A helical minibinder for SmtB, substitution by substitution

Our target is the HTH-type transcriptional repressor SmtB from Corynebacterium: MNTKVETLLDLDRDFAGAEKIIRALDSQLRMKILYLLKPQPRCVHELVEYLGSSQPLISQHLKVLRSAGLVSNERRGREMYYSLTEMDVIPILEATFARVRVSDSEKL

We start from this 80-residue minibinder: SEEARFLRAFIRRALRSLRESREALREAEEAGDEDRAEYTRKLRRSYKRFGRLFIRALRELLGGEGEEEAEAAEEELEAL

This is the structural model for those sequences.
């Protein structure tokens, strides 16, 4: 790899870690889950209720988010609660929405 | 320009989220819900970090013409 390519790619960057995060965000449902966790942790049943999806599907998506380090879980009594682990995921998504500007009905 | 519109849109969203979470933080503290208060503080710190980054980018993009706008945004960000 020549010097110009090494400079552009910055060999200290963790491209594999970034790829894992980006793949986890490549889903409307997972983005919605992250936003529902923005104000507070929630149990799986709350997420199912808000999103109208099946519990197996929500649980599957939570596993993907957890594997990417974006959420963590904690047992509270008989319920499993999920919370944001990496808070920066929210401003990253906000920047994405700011770029597309598809539904800012509250302009001004 | 399109770049400035993007930066402003993010800054606006960050300031809004900080205003809303300030109220949520007060409610959690009044209720003695320290877990929710700390969760909210972590989110607010993240928004402040990104807000500062975007304001700096806006200032650099606009140069002297943008200094008053960037300064006003930074003042509000830090006050929240």
């Amino acid at each position: 790899m020549n010097t110009k390519v090494e400079t552009l790619l910055d060999l200290d960057r963790d491209f594999a870690g970034a790829e894992k995060i980006i793949r986890a965000l490549d889903s409307q449902l997972r983005m919605k889950i992250l936003y529902l966790l923005k104000p507070q942790p929630r149990c799986v049943h709350e997420l199912v209720e808000y999103l109208g999806s099946s519990q197996p599907l929500i649980s599957q998506h939570l596993k993907v988010l957890r594997s990417a380090g974006l959420v963590s879980n904690e047992r509270r009594g008989r319920e499993m609660y999920y919370s944001l682990t990496e808070m920066d995921v929210i401003p990253i998504l906000e920047a994405t929405f700011a770029r597309v500007r598809v539904s800012d009905s509250e302009k001004l | 320009s399109e770049e400035a519109r993007f930066l402003r849109a993010f800054i606006r969203r960050a300031l809004r989220s900080l205003r809303e979470s300030r109220e949520a933080l007060r409610e959690a503290e009044e209720a003695g819900d320290e877990d929710r208060a700390e969760y909210t503080r972590k989110l607010r710190r993240s928004y402040k970090r990104f807000g500062r980054l975007f304001i700096r980018a806006l200032r650099e993009l606009l140069g002297g013409e943008g200094e008053e706008e960037a300064e006003a945004a930074e003042e509000e960000l830090e006050a929240l």

The site has two neighboring parts: target residues L37 to P41, where a helix ends in a loop, and S83 to E106, where a strand leads into a long helix. The binder's first helix lies mainly along target residues P91 to R101. Its second helix covers the loop and the patch around target M87, D88 and I90.

Every structure here is a model, and every verdict on binding is a prediction from scoring that model's interface, not a measurement. We compare each design with the parent, meaning the best design so far, and substitutions always refer to the binder.

1. We begin with L43R, which is inferior by the score. In the parent, L43 on the second helix nestles against target K38, M87 and I90. With arginine there, the binder cannot be placed reliably, so we have no new contacts to read. A positive charge probably suits neither the two hydrophobic neighbors nor the lysine.

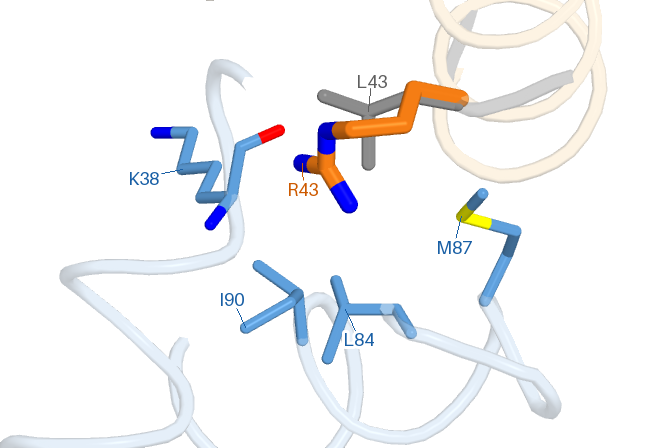
L43R with target K38, L84, M87 and I90; close-ups show the old side chain in gray, the new one in orange and target residues in blue. These views use one predicted model apiece and draw its polar contacts as dashes; the description keeps to bonds found in a majority of the models.

2. With L43K, computed binding goes down sharply. Again the model settles on no trustworthy arrangement. Lysine and arginine both have greasy stems, but neither seems able to stand in for leucine while carrying a charge toward target K38. We keep L43.

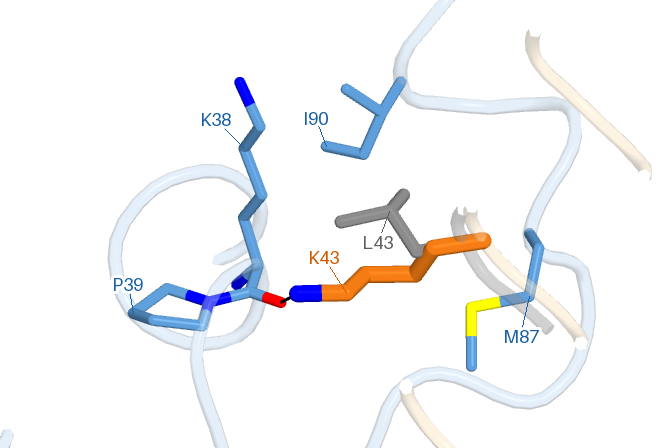
L43K among target K38, P39, M87 and I90.

3. Next is F6S/R49A, far inferior by the score. Binder F6, on the first helix, rests against target A95, A98 and R99, while R49, on the second, forms a salt bridge with target D88. The design gives up both the ring and the charge, and its placement is uncertain. We cannot divide the blame between them.

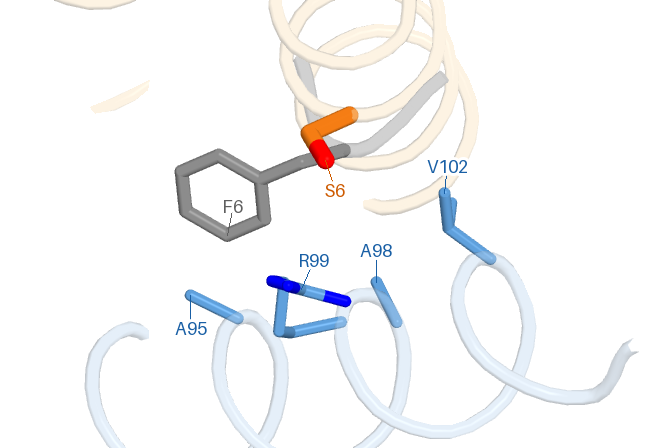
F6S near target A95, A98, R99 and V102.

4. S46T sends computed binding steeply down. The parent's serine, on the second helix, sits against target M87 and hydrogen-bonds to D88. Threonine keeps the hydroxyl and adds only a methyl group. That branch may crowd a tight spot, though without a dependable structure this remains a guess.

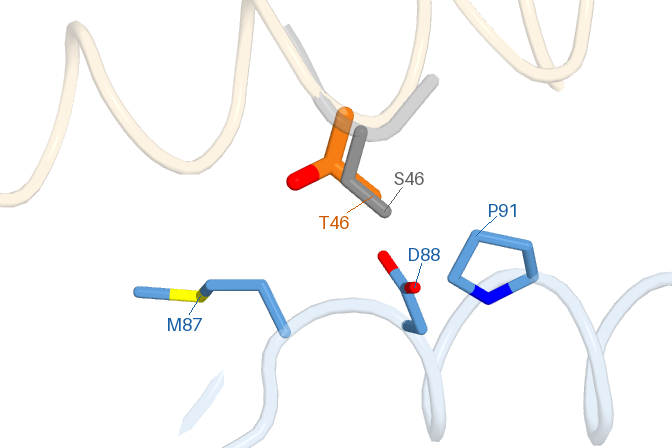
S46T beside target M87, D88 and P91.

5. The pair R5L/F50L is inferior by the score. Binder R5, on the first helix, has no consistent partner in the parent, whereas F50, on the second, lies against target D88, P91 and I92. The new complex is too uncertain to inspect. We might suspect the lost ring, but this design alone cannot separate the substitutions.

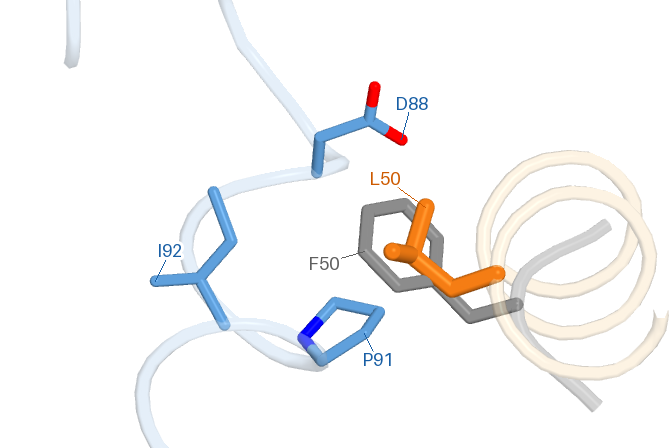
F50L with target D88, P91 and I92.

6. F6W leaves computed binding about where it is. Like phenylalanine, tryptophan meets target A98 and R99, and its contact with A95 becomes a hydrogen bond to the backbone. Binder R5 also reaches target V102. A larger aromatic appears to fit without adding much, so the starting design remains the parent.

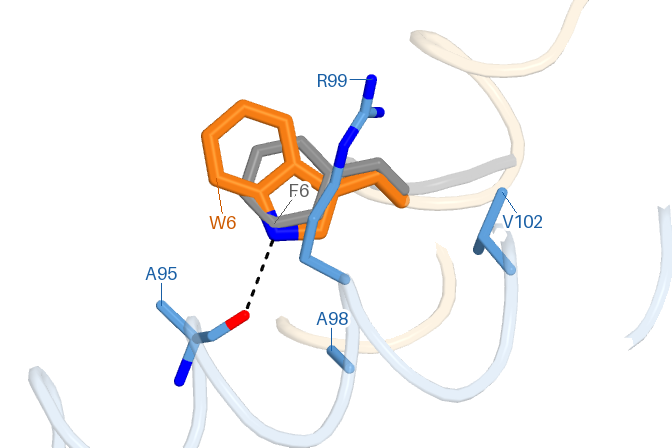
F6W alongside target A95, A98, R99 and V102.

7. With A24W, computed binding goes up. The alanine, on the first helix, makes no lasting contact with the target, but tryptophan reaches target K38 and P39. A broad indole can cover both a proline ring and the hydrocarbon stem of a lysine, which plausibly explains the gain. This design becomes the parent.

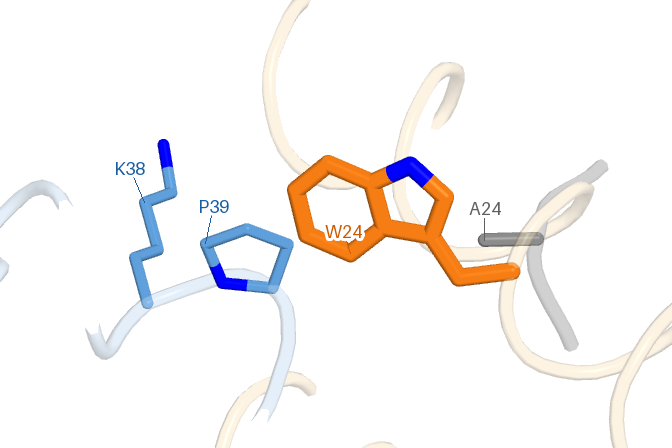
A24W beside target K38 and P39.

8. F6R is far inferior by the score. It removes the ring that lies over target A95, A98 and R99, and no reliable arrangement emerges. Since tryptophan is tolerated here, size alone is an unlikely cause. More probably, arginine covers the alanines poorly and is repelled by target R99.

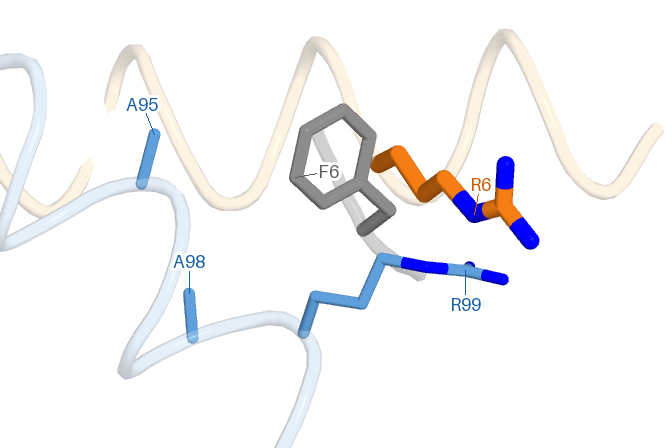
F6R near target A95, A98 and R99.

9. Now A9E, which is superior by the score. Alanine on the first helix touches only target A98. Glutamate keeps that contact and extends to target R101, while binder R5 gains contact with target E106. A negative side chain should be comfortable near arginine, but no salt bridge appears for E9, so reach may matter as much as charge. We carry E9 forward with W24.

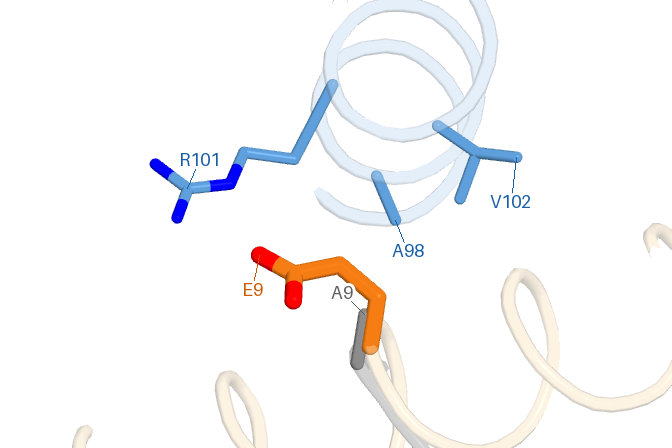
A9E with target A98, R101 and V102.

10. With F50V, computed binding goes a long way down. Phenylalanine spans target D88, P91 and I92, whereas valine retains only P91. The short side chain apparently leaves much of this patch uncovered.

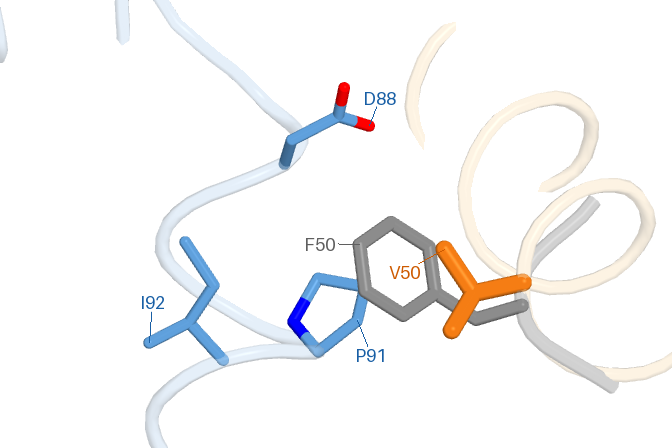
F50V facing target D88, P91 and I92.

11. F50L, this time alone, is far inferior by the score. Leucine also holds only target P91, and binder R12 comes close to the like charge of target R101. Taken with valine, this suggests that being hydrophobic is not enough: the position seems to need the reach and flat face of the ring. F50 stays.

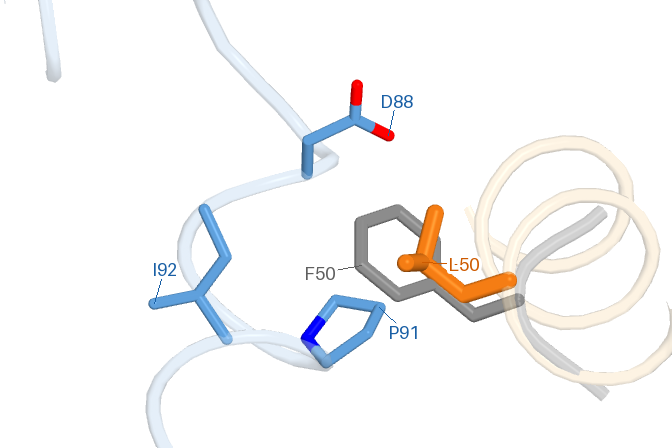
F50L next to target D88, P91 and I92.

12. T40L/Y47F changes two residues on the second helix, and computed binding goes up. Threonine only grazes target P39, while leucine settles against it. At position 47, phenylalanine keeps target I90, P91 and E94 but loses tyrosine's contact with K38, including the hydrogen bond. Elsewhere, binder R36 moves its hydrogen bond from target Q40 to the backbone of P39, and binder F6 loses touch with target A95. Better hydrophobic coverage may outweigh the losses, but we cannot credit either substitution alone. Both enter the parent.

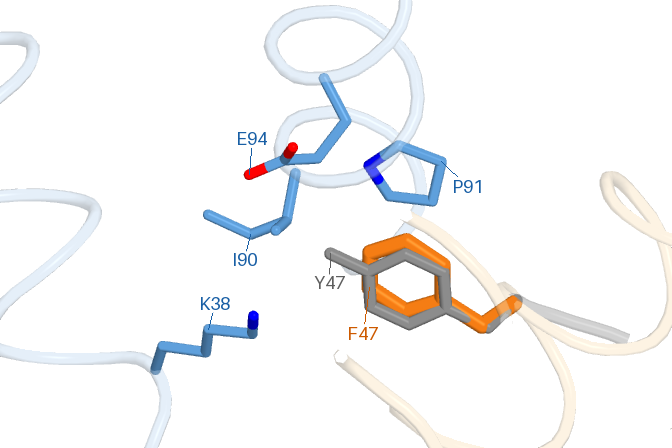
Y47F among target K38, I90, P91 and E94.

13. R49K is about level with the parent by the score. Lysine preserves the salt bridge to target D88, so either positive side chain seems to serve. Binder R12 again approaches target R101, here with no evident net cost. We retain R49.

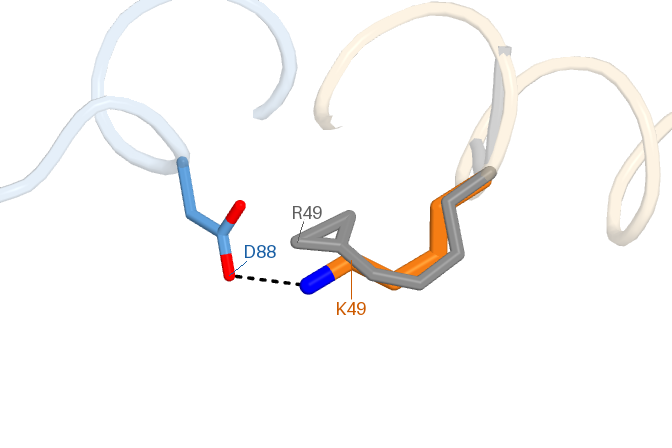
R49K beside target D88.

14. With E20Q, computed binding is essentially unchanged. The glutamate, on the first helix, merely brushes target K38, and glutamine finds no regular partner. Removing a charge that is hardly engaged seems to cost little, and the parent stands.

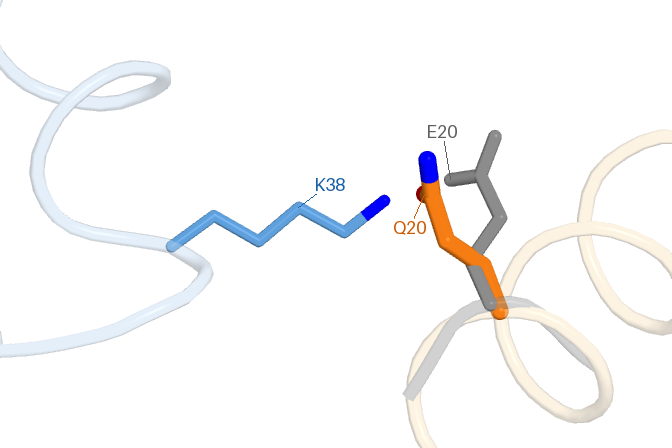
E20Q near target K38.

15. F10I/W24F is inferior by the score, by a wide margin. Binder F10, on the first helix, covers target P91, E94 and A95, while isoleucine meets A95 and A98 instead. At position 24, the smaller ring keeps target P39 but loses K38. Binder R13 now leans on target E94, and binder R12 nears target R101. Both substitutions shrink a contacting side chain, so either or both could be responsible.

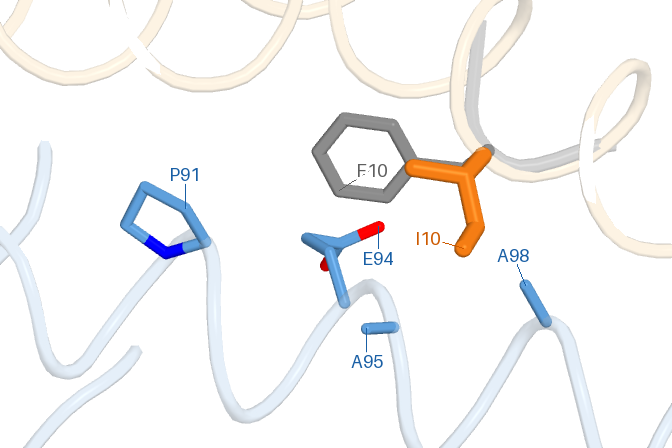
F10I with target P91, E94, A95 and A98.

16. Y39E takes computed binding far down. This tyrosine on the second helix hydrogen-bonds to the target backbone at L37 and L84, and fits among Q40, P41, S83, L84 and M87. Glutamate keeps only M87, probably because it is too short and too costly to bury. Changes elsewhere, including a new salt bridge from binder E20 to target K38, do not compensate.

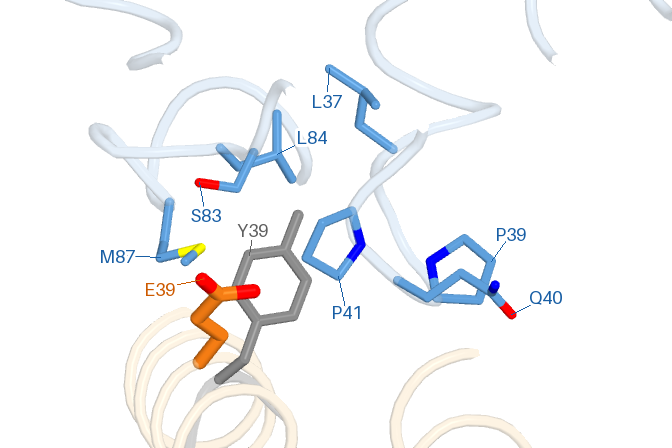
Y39E amid target L37, P39, Q40, P41, S83, L84 and M87.

17. R5K scores much like the parent. By now R5 touches target V102 and forms a salt bridge with E106. Lysine keeps only V102, while binder F6 regains target A95. The salt bridge may be worth little, or its loss may be offset. R5 stays.

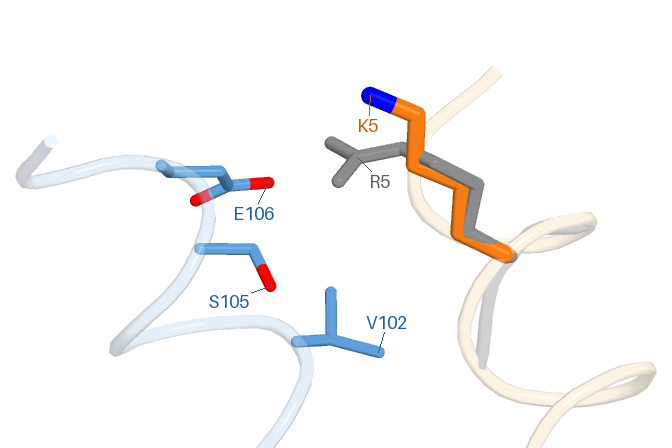
R5K near target V102, S105 and E106.

18. With F6D/F47A, computed binding goes down heavily. In the parent, F6 meets target A98 and R99, and F47 covers target I90, P91 and E94. The design yields no credible placement. Losing a ring from each helix probably removes too much nonpolar surface, although we cannot tell their shares apart.

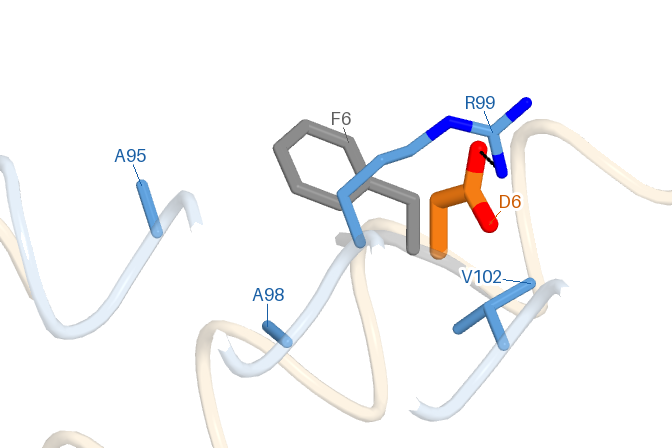
F6D beside target A95, A98, R99 and V102.

19. E2S makes no appreciable difference to the score. Glutamate, at the start of the first helix, has a salt bridge to target R99 but also sits near the negative E106. Serine hydrogen-bonds to both, and binder F6 recovers target A95. Giving up an attraction and a repulsion together may roughly cancel out. We keep the parent.

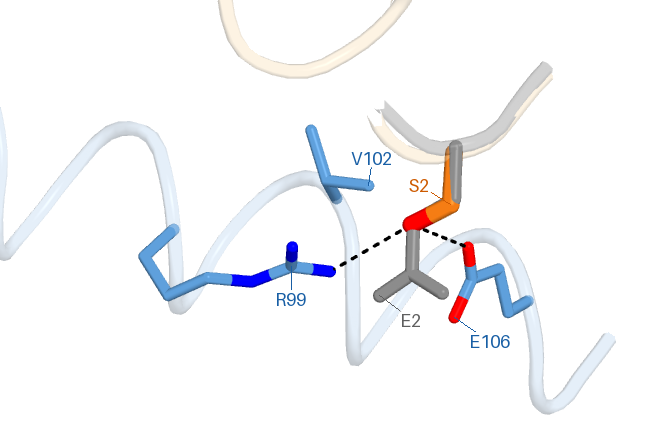
E2S with target R99, V102 and E106.

The best of the series is design 12, which carries A9E/A24W/T40L/Y47F and is far superior to the start by the score. Its interface is predicted with confidence, and its sequence is: SEEARFLREFIRRALRSLRESREWLREAEEAGDEDRAEYLRKLRRSFKRFGRLFIRALRELLGGEGEEEAEAAEEELEAL

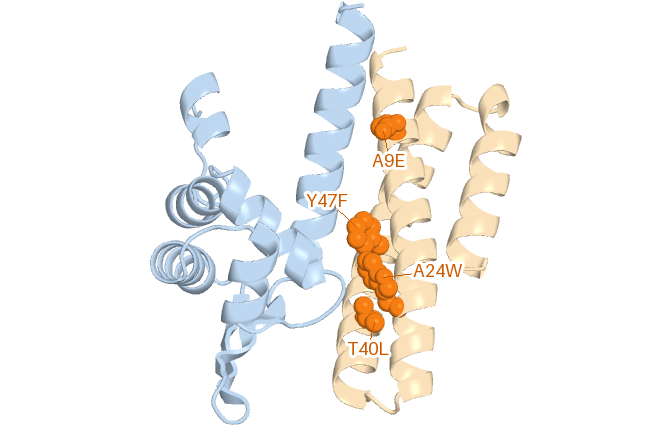
The whole final complex, with the target in pale blue, the binder in pale orange and the side chains of A9E/A24W/T40L/Y47F as orange spheres.

So what does this target want from a binder? On the second helix, the predictions favor tyrosine at 39 to reach the target backbone, leucine at 43 against target M87 and I90, a small serine at 46, and phenylalanine at 50 across target D88, P91 and I92. Binder L40 and F47 are favored as a pair, and either arginine or lysine at 49 can partner target D88.

On the first helix, they favor an aromatic at 6, glutamate at 9 toward target R101, and tryptophan at 24 over target K38 and P39. Binder F10 is sensible to keep, though it is never varied alone. Positions 2, 5 and 20 tolerate the polar replacements tried.

The predictions argue against a positive charge at 6 or 43, glutamate at 39, threonine's extra branch at 46, and smaller aliphatic side chains at 50. Overall, they favor covering the target's prolines and other nonpolar surfaces with rings and leucines, and keeping charged groups where an opposite charge is within reach.